Student: The target is tRNA (cytidine(34)-2'-O)-methyltransferase from Alphaproteobacteria: MPAPVEIALYEPDIPQNTGAVMRTVACLDVALHIIEPCGFVLSDARMRRSGMDYLDHLVMTRHASWTGFRDSLGDRRLVLLTTAAETRLPAFRFRPGDMLLFGRESAGVPENVHAAADAQVRIPLAPGTRSLNLAASAAMVLATALGQLGAYPGEPDIP

The starting binder is a nanobody: QVQLVESGGGMVQPGGSLRLSCAASGFNFGDAMMSWVRRAPGKGPEWVSTIFWRGSYKSYADSVKGRFTISRDNAKNTLYLQMNSLKPEDTALYYCATRVYDGTRYRTHWGQGTQVTVSS

Modelled complex:
């Protein structure tokens, strides 16, 4: 069965971070959504020239706008990862079908996107420290969600 | 207690159609993401299709896109799979599956399956 959660990146602006997220989700069999515009050119040819062999396993959807992405959600709960959230990752309970949204590295998400989230969660960090890299944040949140949902790759619960 | 009971399997010739059903009880079906999974002889399980709890999102494996349609009736707690243009490679034991929270963690549940055999 495909993973019960998916990752969405809102207008990502650092290509190395997006590439690291792509590798993580491809290896974990998780679908990725890119909400354009990106702060860089996202092309299949450029990514393949850099030797990203995992691209053949990547399930990725590019959305031309926030509105197009929002309209595509249907039933899915939108879970925003933001340092502004009061709910801490260890206390957050994920659900099958959750769409896990991450903001821009430079600026997070605009207020209308923040207001559209059904739930918000933060990774608690030591006081006085900088925010985590986007790819590290996505990996930590995804690991927590897959652990809670029993949804790491493999077939331990399927006949 | 979670129960999933598949039915509607049988033998058909290539190009034929079948409609599978899955009767569900013991959990809130209206809140559940439901899937069909199949296991062909001598092979591991293969995911077929998933439908979200309100039916607005459906997804299919590439091998069945355009031929199979997943649907649900939340009033009857029943999941369906309409299978058209069946091929010999669709021969398998078909299971419905879901993840249900047991108060501590999510656990995957599936039924006993229903056999679909496609042969000339």
């Amino acid at each position: 069965m495909p993973a019960p959660v998916e990752i969405a990146l809102y207008e990502p602006d650092i290509p190395q971070n997006t590439g690291a997220v792509m590798r993580t989700v491809a290896c974990l069999d998780v679908a990725l959504h890119i909400i354009e515009p990106c702060g860089f050119v996202l092309s299949d040819a450029r990514m393949r020239r850099s030797g990203m062999d995992y691209l053949d396993h990547l399930v990725m959807t590019r959305h031309a706008s926030w509105t197009g992405f929002r309209d595509s959600l249907g039933d899915r709960r939108l879970v925003l990862l933001t340092t502004a959230a009061e709910t801490r990752l260890p206390a957050f309970r994920f659900r099958p079908g959750d769409m896990l949204l991450f903001g821009r590295e430079s600026a997070g998400v605009p207020e209308n996107v923040h207001a559209a989230a059904d739930a918000q969660v933060r990774i608690p960090l030591a006081p006085g420290t900088r925010s985590l890299n986007l790819a590290a944040s996505a990996a930590m949140v995804l690991a927590t969600a897959l652990g809670q949902l029993g949804a790491y790759p493999g077939e331990p619960d399927i006949p | 207690q979670v129960q999933l009971v598949e039915s509607g399997g049988g033998m058909v010739q290539p190009g034929g159609s079948l409609r599978l059903s899955c009767a569900a009880s013991g959990f809130n079906f209206g809140d559940a993401m439901m899937s069909w999974v199949r296991r062909a002889p001598g092979k591991g399980p293969e995911w077929v299709s998933t439908i979200f709890w309100r039916g607005s999102y459906k997804s299919y494996a590439d091998s069945v896109k355009g031929r199979f349609t997943i649907s649900r009736d939340n009033a009857k707690n029943t999941l369906y799979l309409q299978m058209n243009s069946l091929k010999p490679e669709d021969t398998a034991l078909y299971y419905c599956a879901t993840r249900v929270y047991d108060g501590t963690r999510y656990r995957t549940h599936w039924g006993q399956g229903t056999q679909v055999t496609v042969s000339s």

How does it sit, numbering each chain sequentially?

Tutor: Every structure and outcome here is a prediction, with no binding measurement behind it. The binder's CDR2 loop meets target Asp75, while CDR1 and CDR3 lie around target Pro4, Pro96 and Leu149. Its framework touches both ends of the target chain.

Student: The first trial is F52D/Y57F/T108H. Binder Phe52 rests on target Asp75, Arg76 and Gly97, while binder Tyr57 and Thr108 only graze the surface. What happens?

Tutor: Predicted binding is much weaker, with no reliable placement. Aspartate might repel target Asp75, but three simultaneous swaps leave the cause uncertain.

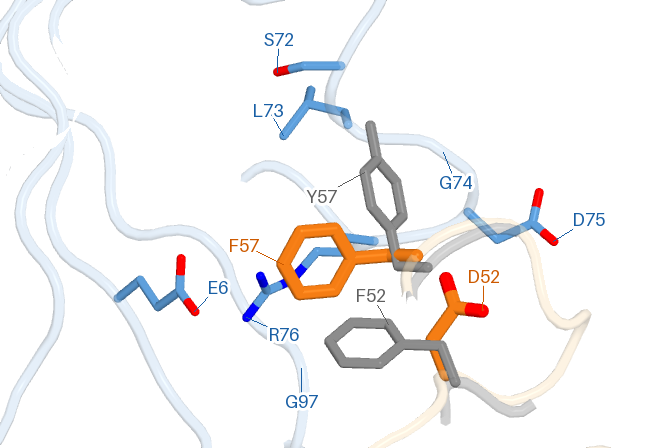
F52D/Y57F near target Asp75 and Arg76, with old side chains gray, new ones orange and target residues blue. Dashes in these pictures mark polar contacts in a single prediction; the text goes by what most predictions agree on, which may be fewer bonds.

Student: What about W53Q, replacing a tryptophan that lies against target Asp75?

Tutor: It weakens predicted binding. Glutamine hydrogen-bonds to the backbone of target Pro96, but binder Phe52 leaves target Asp75. The lost packing may outweigh the new bond here.

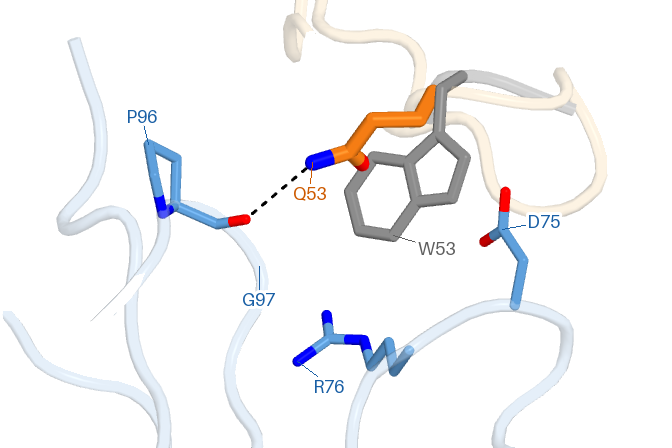
W53Q beside target Asp75 and Pro96.

Student: And M33W, where methionine touches target Pro4 and Pro96?

Tutor: Predicted binding is weaker, so the start remains the baseline. No dependable pose emerges to explain why.

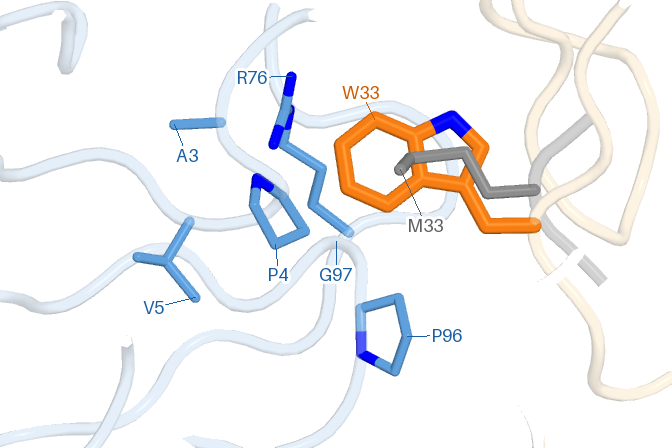
M33W near target Pro4 and Pro96.

Student: M33W/W53Y/D102E changes both those positions, plus binder Asp102, which has no steady contact. How does it fare?

Tutor: Predicted binding is stronger, and this becomes the baseline. Binder Trp33 covers target Pro4, Pro96 and Gly97, and binder Tyr53 hydrogen-bonds to the backbone of target Pro96. CDR3 gains contacts with target Phe94 and Gln148. Since M33W alone hurt, its effect seems to depend on the accompanying swaps.

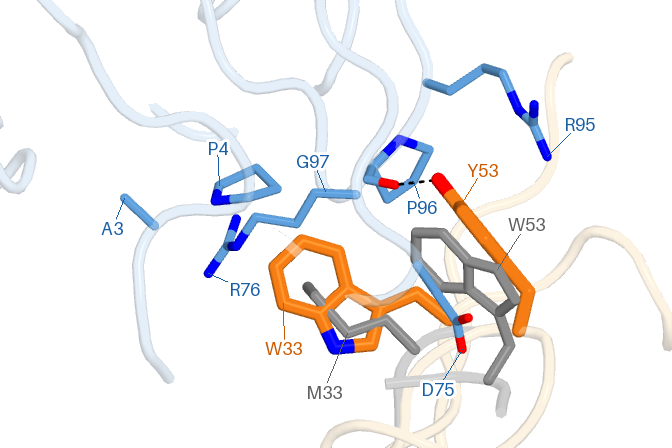
M33W/W53Y around target Pro4, Pro96 and Gly97.

Student: In Y53R/G55K/S56T, the outgoing tyrosine bonds to target Pro96, the glycine skims target Asp75, and the serine hydrogen-bonds to that aspartate. The result?

Tutor: Far weaker predicted binding, without a trustworthy pose. Added bulk or clustered positive charge might disturb CDR2.

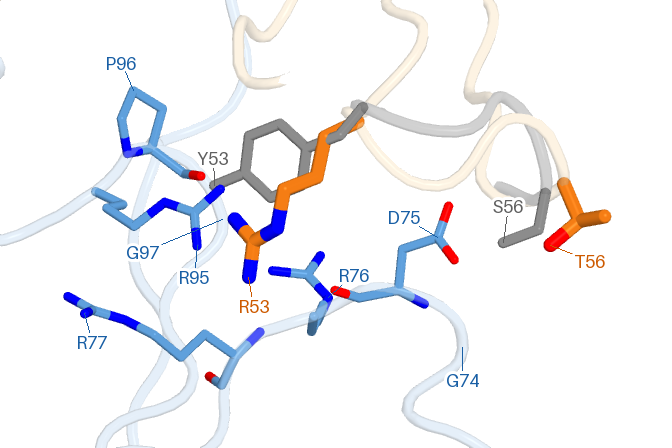
Y53R/S56T laid onto the earlier design's pose, near target Asp75 and Pro96.

Student: What if Y53D alone replaces the tyrosine bonded to target Pro96?

Tutor: Binding is predicted to weaken. That bond disappears, and the new carboxylate sits close to target Asp75, so repulsion is a likely contributor.

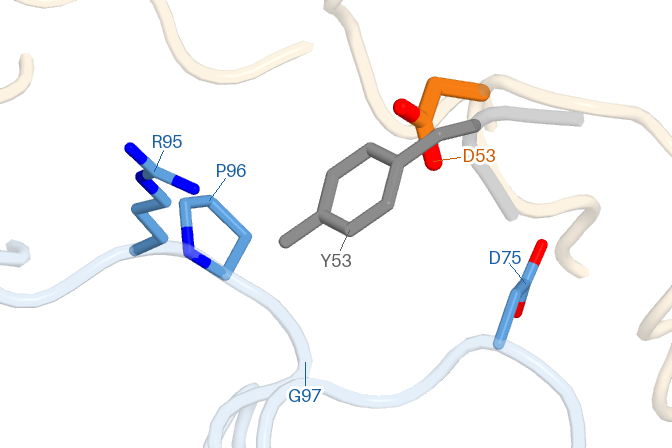
Y53D beside target Asp75 and Pro96.

Student: How about F52L? The phenylalanine now contacts target Asp75 and Arg76.

Tutor: Predicted binding is about the same, and the baseline stays. Leucine keeps both contacts and adds target Gly97, suggesting that the aromatic ring is dispensable.

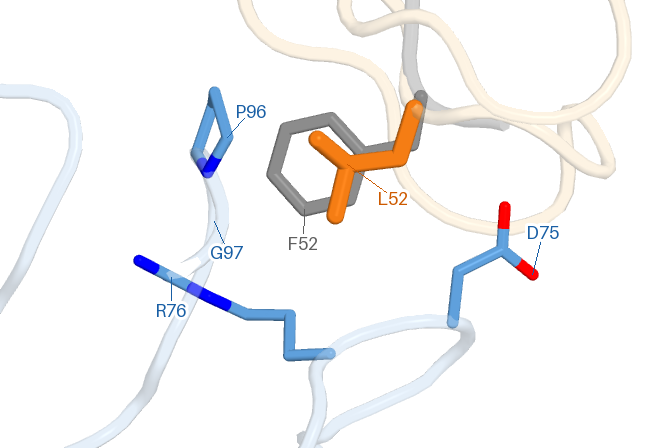
F52L near target Asp75, Arg76 and Gly97.

Student: Next is Y53T/R99M/Y106V. Besides that bond to target Pro96, it involves an arginine touching target Pro4 and Leu149, and a tyrosine spanning target Phe94, Pro96, Gln148 and Leu149.

Tutor: Predicted binding becomes much weaker. Binder Thr53 bonds to target Asp75 instead, binder Met99 lacks arginine's hydrogen bond to the backbone of target Leu149, and binder Val106 reaches only target Gln148 and Leu149. The CDR3 losses plausibly matter, though this trial cannot separate them.

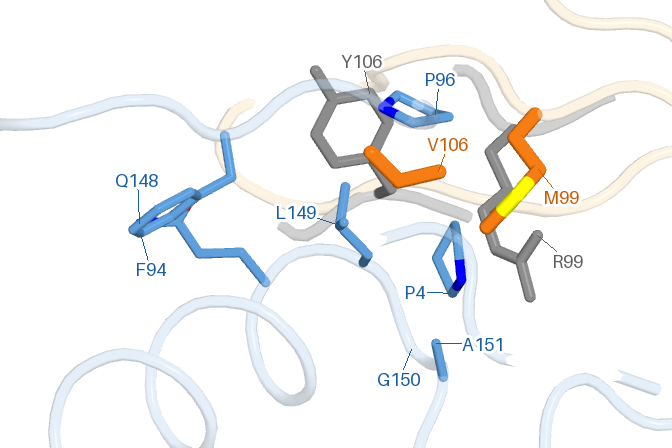
R99M/Y106V among target Pro4, Phe94, Pro96 and Leu149.

Student: What does F52G do to the site where phenylalanine meets target Asp75 and Arg76?

Tutor: It strengthens predicted binding and is carried forward. Glycine hardly touches the target, but binder Trp33 and Tyr57 now lie against target Arg76, and binder Ser56 regains a bond to the backbone of target Asp75. Removing the side chain probably lets its neighbors settle closer.

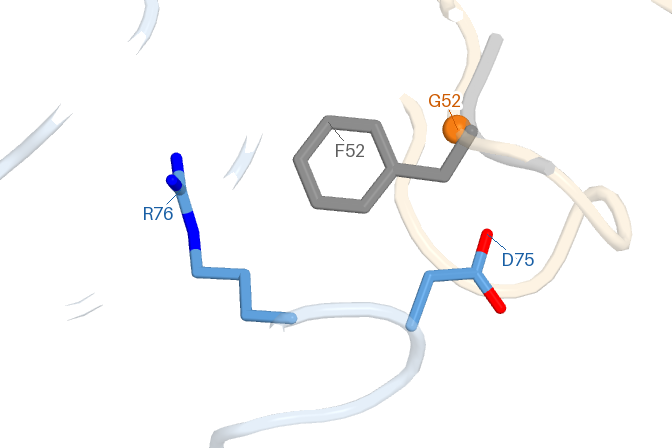
F52G beside target Asp75 and Arg76.

Student: And G55A/R99K/T104M? The glycine's backbone bonds to target Asp75, the arginine meets target Pro4 and Leu149, and the threonine brushes target Gln148.

Tutor: Predicted binding is weaker, even though binder Lys99 forms a salt bridge with target Asp157. Binder Ala55 loses the backbone bond, and framework contacts with target Met1 and Ile158 are lost. Those losses may outweigh the charge pair.

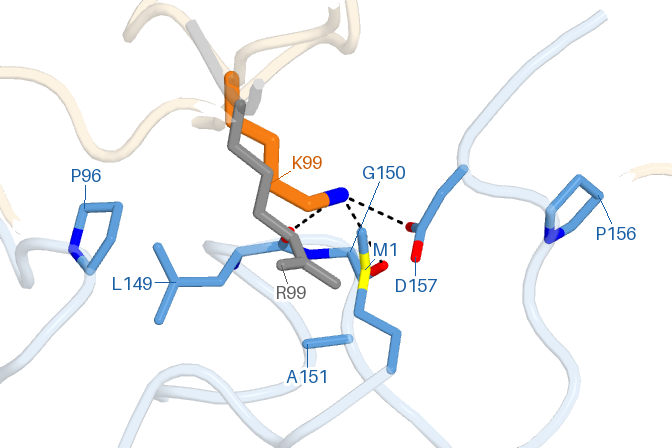
R99K near target Leu149, Gly150 and Asp157.

Student: R54K changes an arginine that has packing, a backbone bond and a salt bridge with target Asp75. What follows?

Tutor: Little change in predicted binding, so arginine stays. Lysine keeps the packing and backbone bond without the salt bridge, which therefore seems to contribute little.

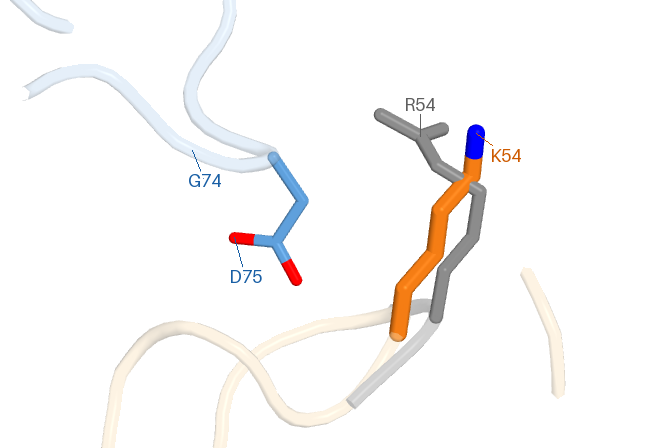
R54K beside target Gly74 and Asp75.

Student: What about S56Q/Y101F/R105H? The old residues contact target Asp75, Arg93 and Gln148, respectively.

Tutor: Predicted binding holds level, and the baseline stands. Each replacement keeps its partner. Binder Gln56 trades side-chain hydrogen bonds for packing while retaining its backbone bond, which may explain the tolerance.

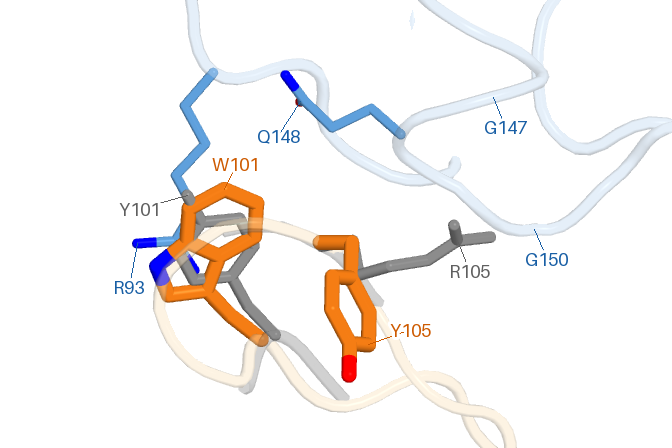
Y101W/R105Y near target Arg93 and Gln148.

Student: Before that trial comes G55R/Y101W/R105Y, made from the same baseline. The glycine bonds to target Asp75, the tyrosine touches target Arg93, and the arginine touches target Gln148. How does it compare?

Tutor: Its predicted binding is far weaker. Both new aromatics keep their partners, but binder Arg55 has no steady contact. Losing glycine may disrupt the CDR2 turn, though that swap is not isolated. S56Q/Y101F/R105H, by contrast, leaves the glycine in place.

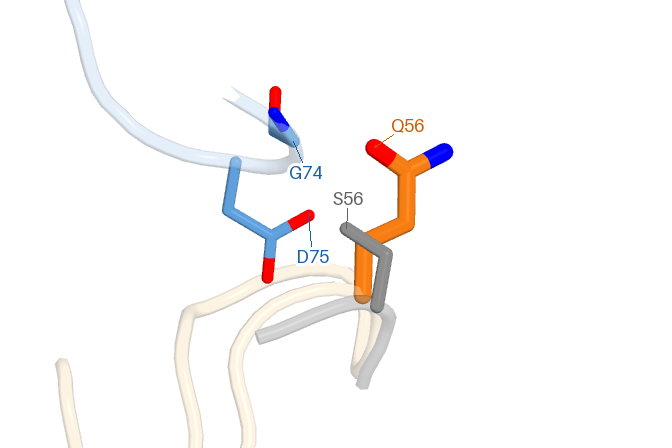
S56Q beside target Gly74 and Asp75.

Student: In W33M/E102D/T108I, the tryptophan covers target Arg76, Pro96 and Gly97, the glutamate has no steady partner, and the threonine touches target Pro156. What happens?

Tutor: Predicted binding is essentially unchanged, so these swaps are not kept. Methionine still covers target Pro96 and Gly97, which may be enough, while isoleucine only skims the target's tail.

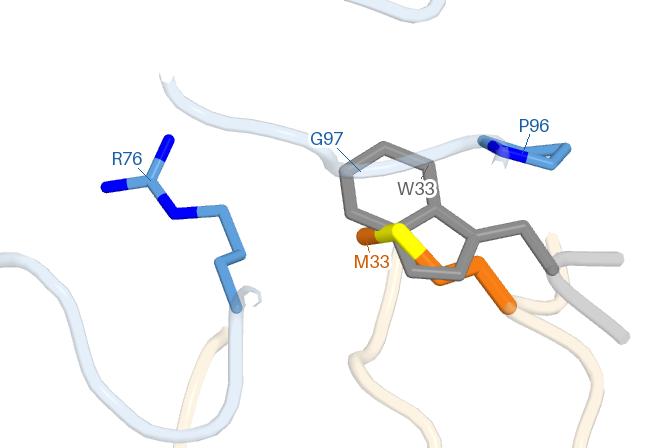
W33M near target Arg76, Pro96 and Gly97.

Student: And G52H/R54Y/T108V? The glycine grazes target Asp75, the arginine pairs with it, and the threonine meets target Pro156.

Tutor: Much weaker binding is predicted, and the placement is uncertain. Histidine may refill the space glycine opened, but the other swaps could also be responsible.

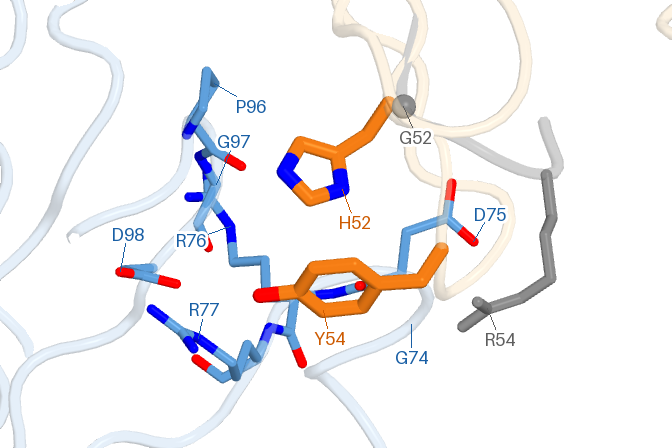
G52H/R54Y laid onto the earlier design's pose, near target Asp75 and Arg76.

Student: Y106I replaces the tyrosine lying across target Phe94, Pro96, Gln148 and Leu149. How does that go?

Tutor: Predicted binding weakens sharply. Isoleucine retains only target Leu149, losing hydrogen bonds to the backbones of target Phe94 and Gln148. This patch appears to suit a broad ring with a polar tip.

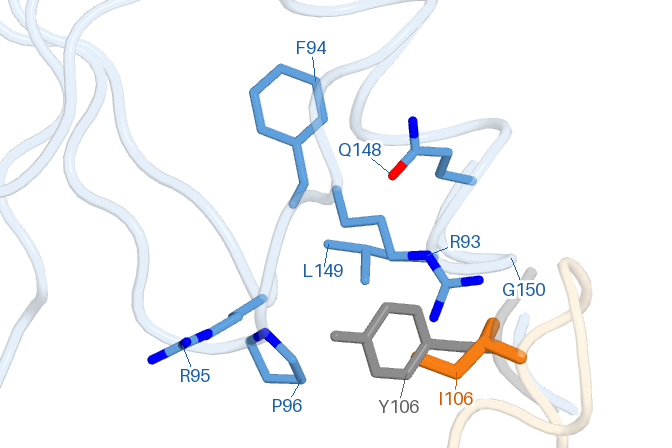
Y106I among target Phe94, Pro96, Gln148 and Leu149.

Student: What about Y53Q, where tyrosine hydrogen-bonds to target Asp75 and Pro96?

Tutor: Predicted binding is stronger, making this the baseline. Glutamine lies against target Asp75 and bonds to its backbone, while binder Arg54 gains a bond to the backbone of target Gly74. Glutamine hurt in the starting design, so its benefit probably depends on the altered surroundings, perhaps the room left by binder Gly52.

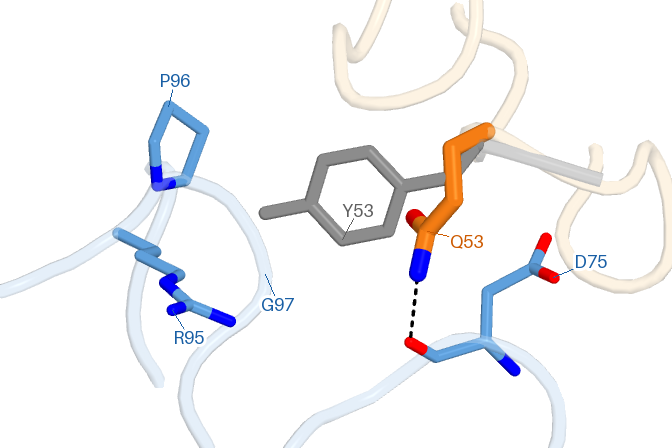
Y53Q near target Asp75 and Pro96.

Student: Which design is best overall?

Tutor: The one carrying M33W/F52G/W53Q/D102E, with a confidently modelled interface and far stronger predicted binding than the start: QVQLVESGGGMVQPGGSLRLSCAASGFNFGDAWMSWVRRAPGKGPEWVSTIGQRGSYKSYADSVKGRFTISRDNAKNTLYLQMNSLKPEDTALYYCATRVYEGTRYRTHWGQGTQVTVSS

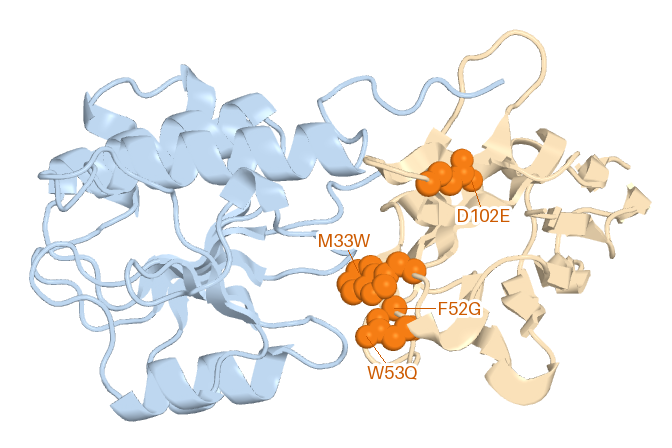
The final complex, with the target pale blue, the binder pale orange and side chains that differ from the start as orange spheres.

Student: What does this target want from a binder?

Tutor: The predictions favor a CDR2 loop wrapped around target Asp75, largely through backbone hydrogen bonds, with glycine at binder positions 52 and 55 and, in that setting, glutamine at 53. They favor tyrosine at binder 106, tryptophan or methionine at binder 33 over target Pro96, and probably arginine at binder 99. Framework residues Val37, Arg39, Pro45, Trp47 and Trp110 of the binder hold the target's ends, though no trial varies them.

They disfavor a negative charge facing target Asp75 and smaller aliphatic residues at binder 106. Less certainly, since the evidence comes from combined swaps, they disfavor any side chain at binder 55.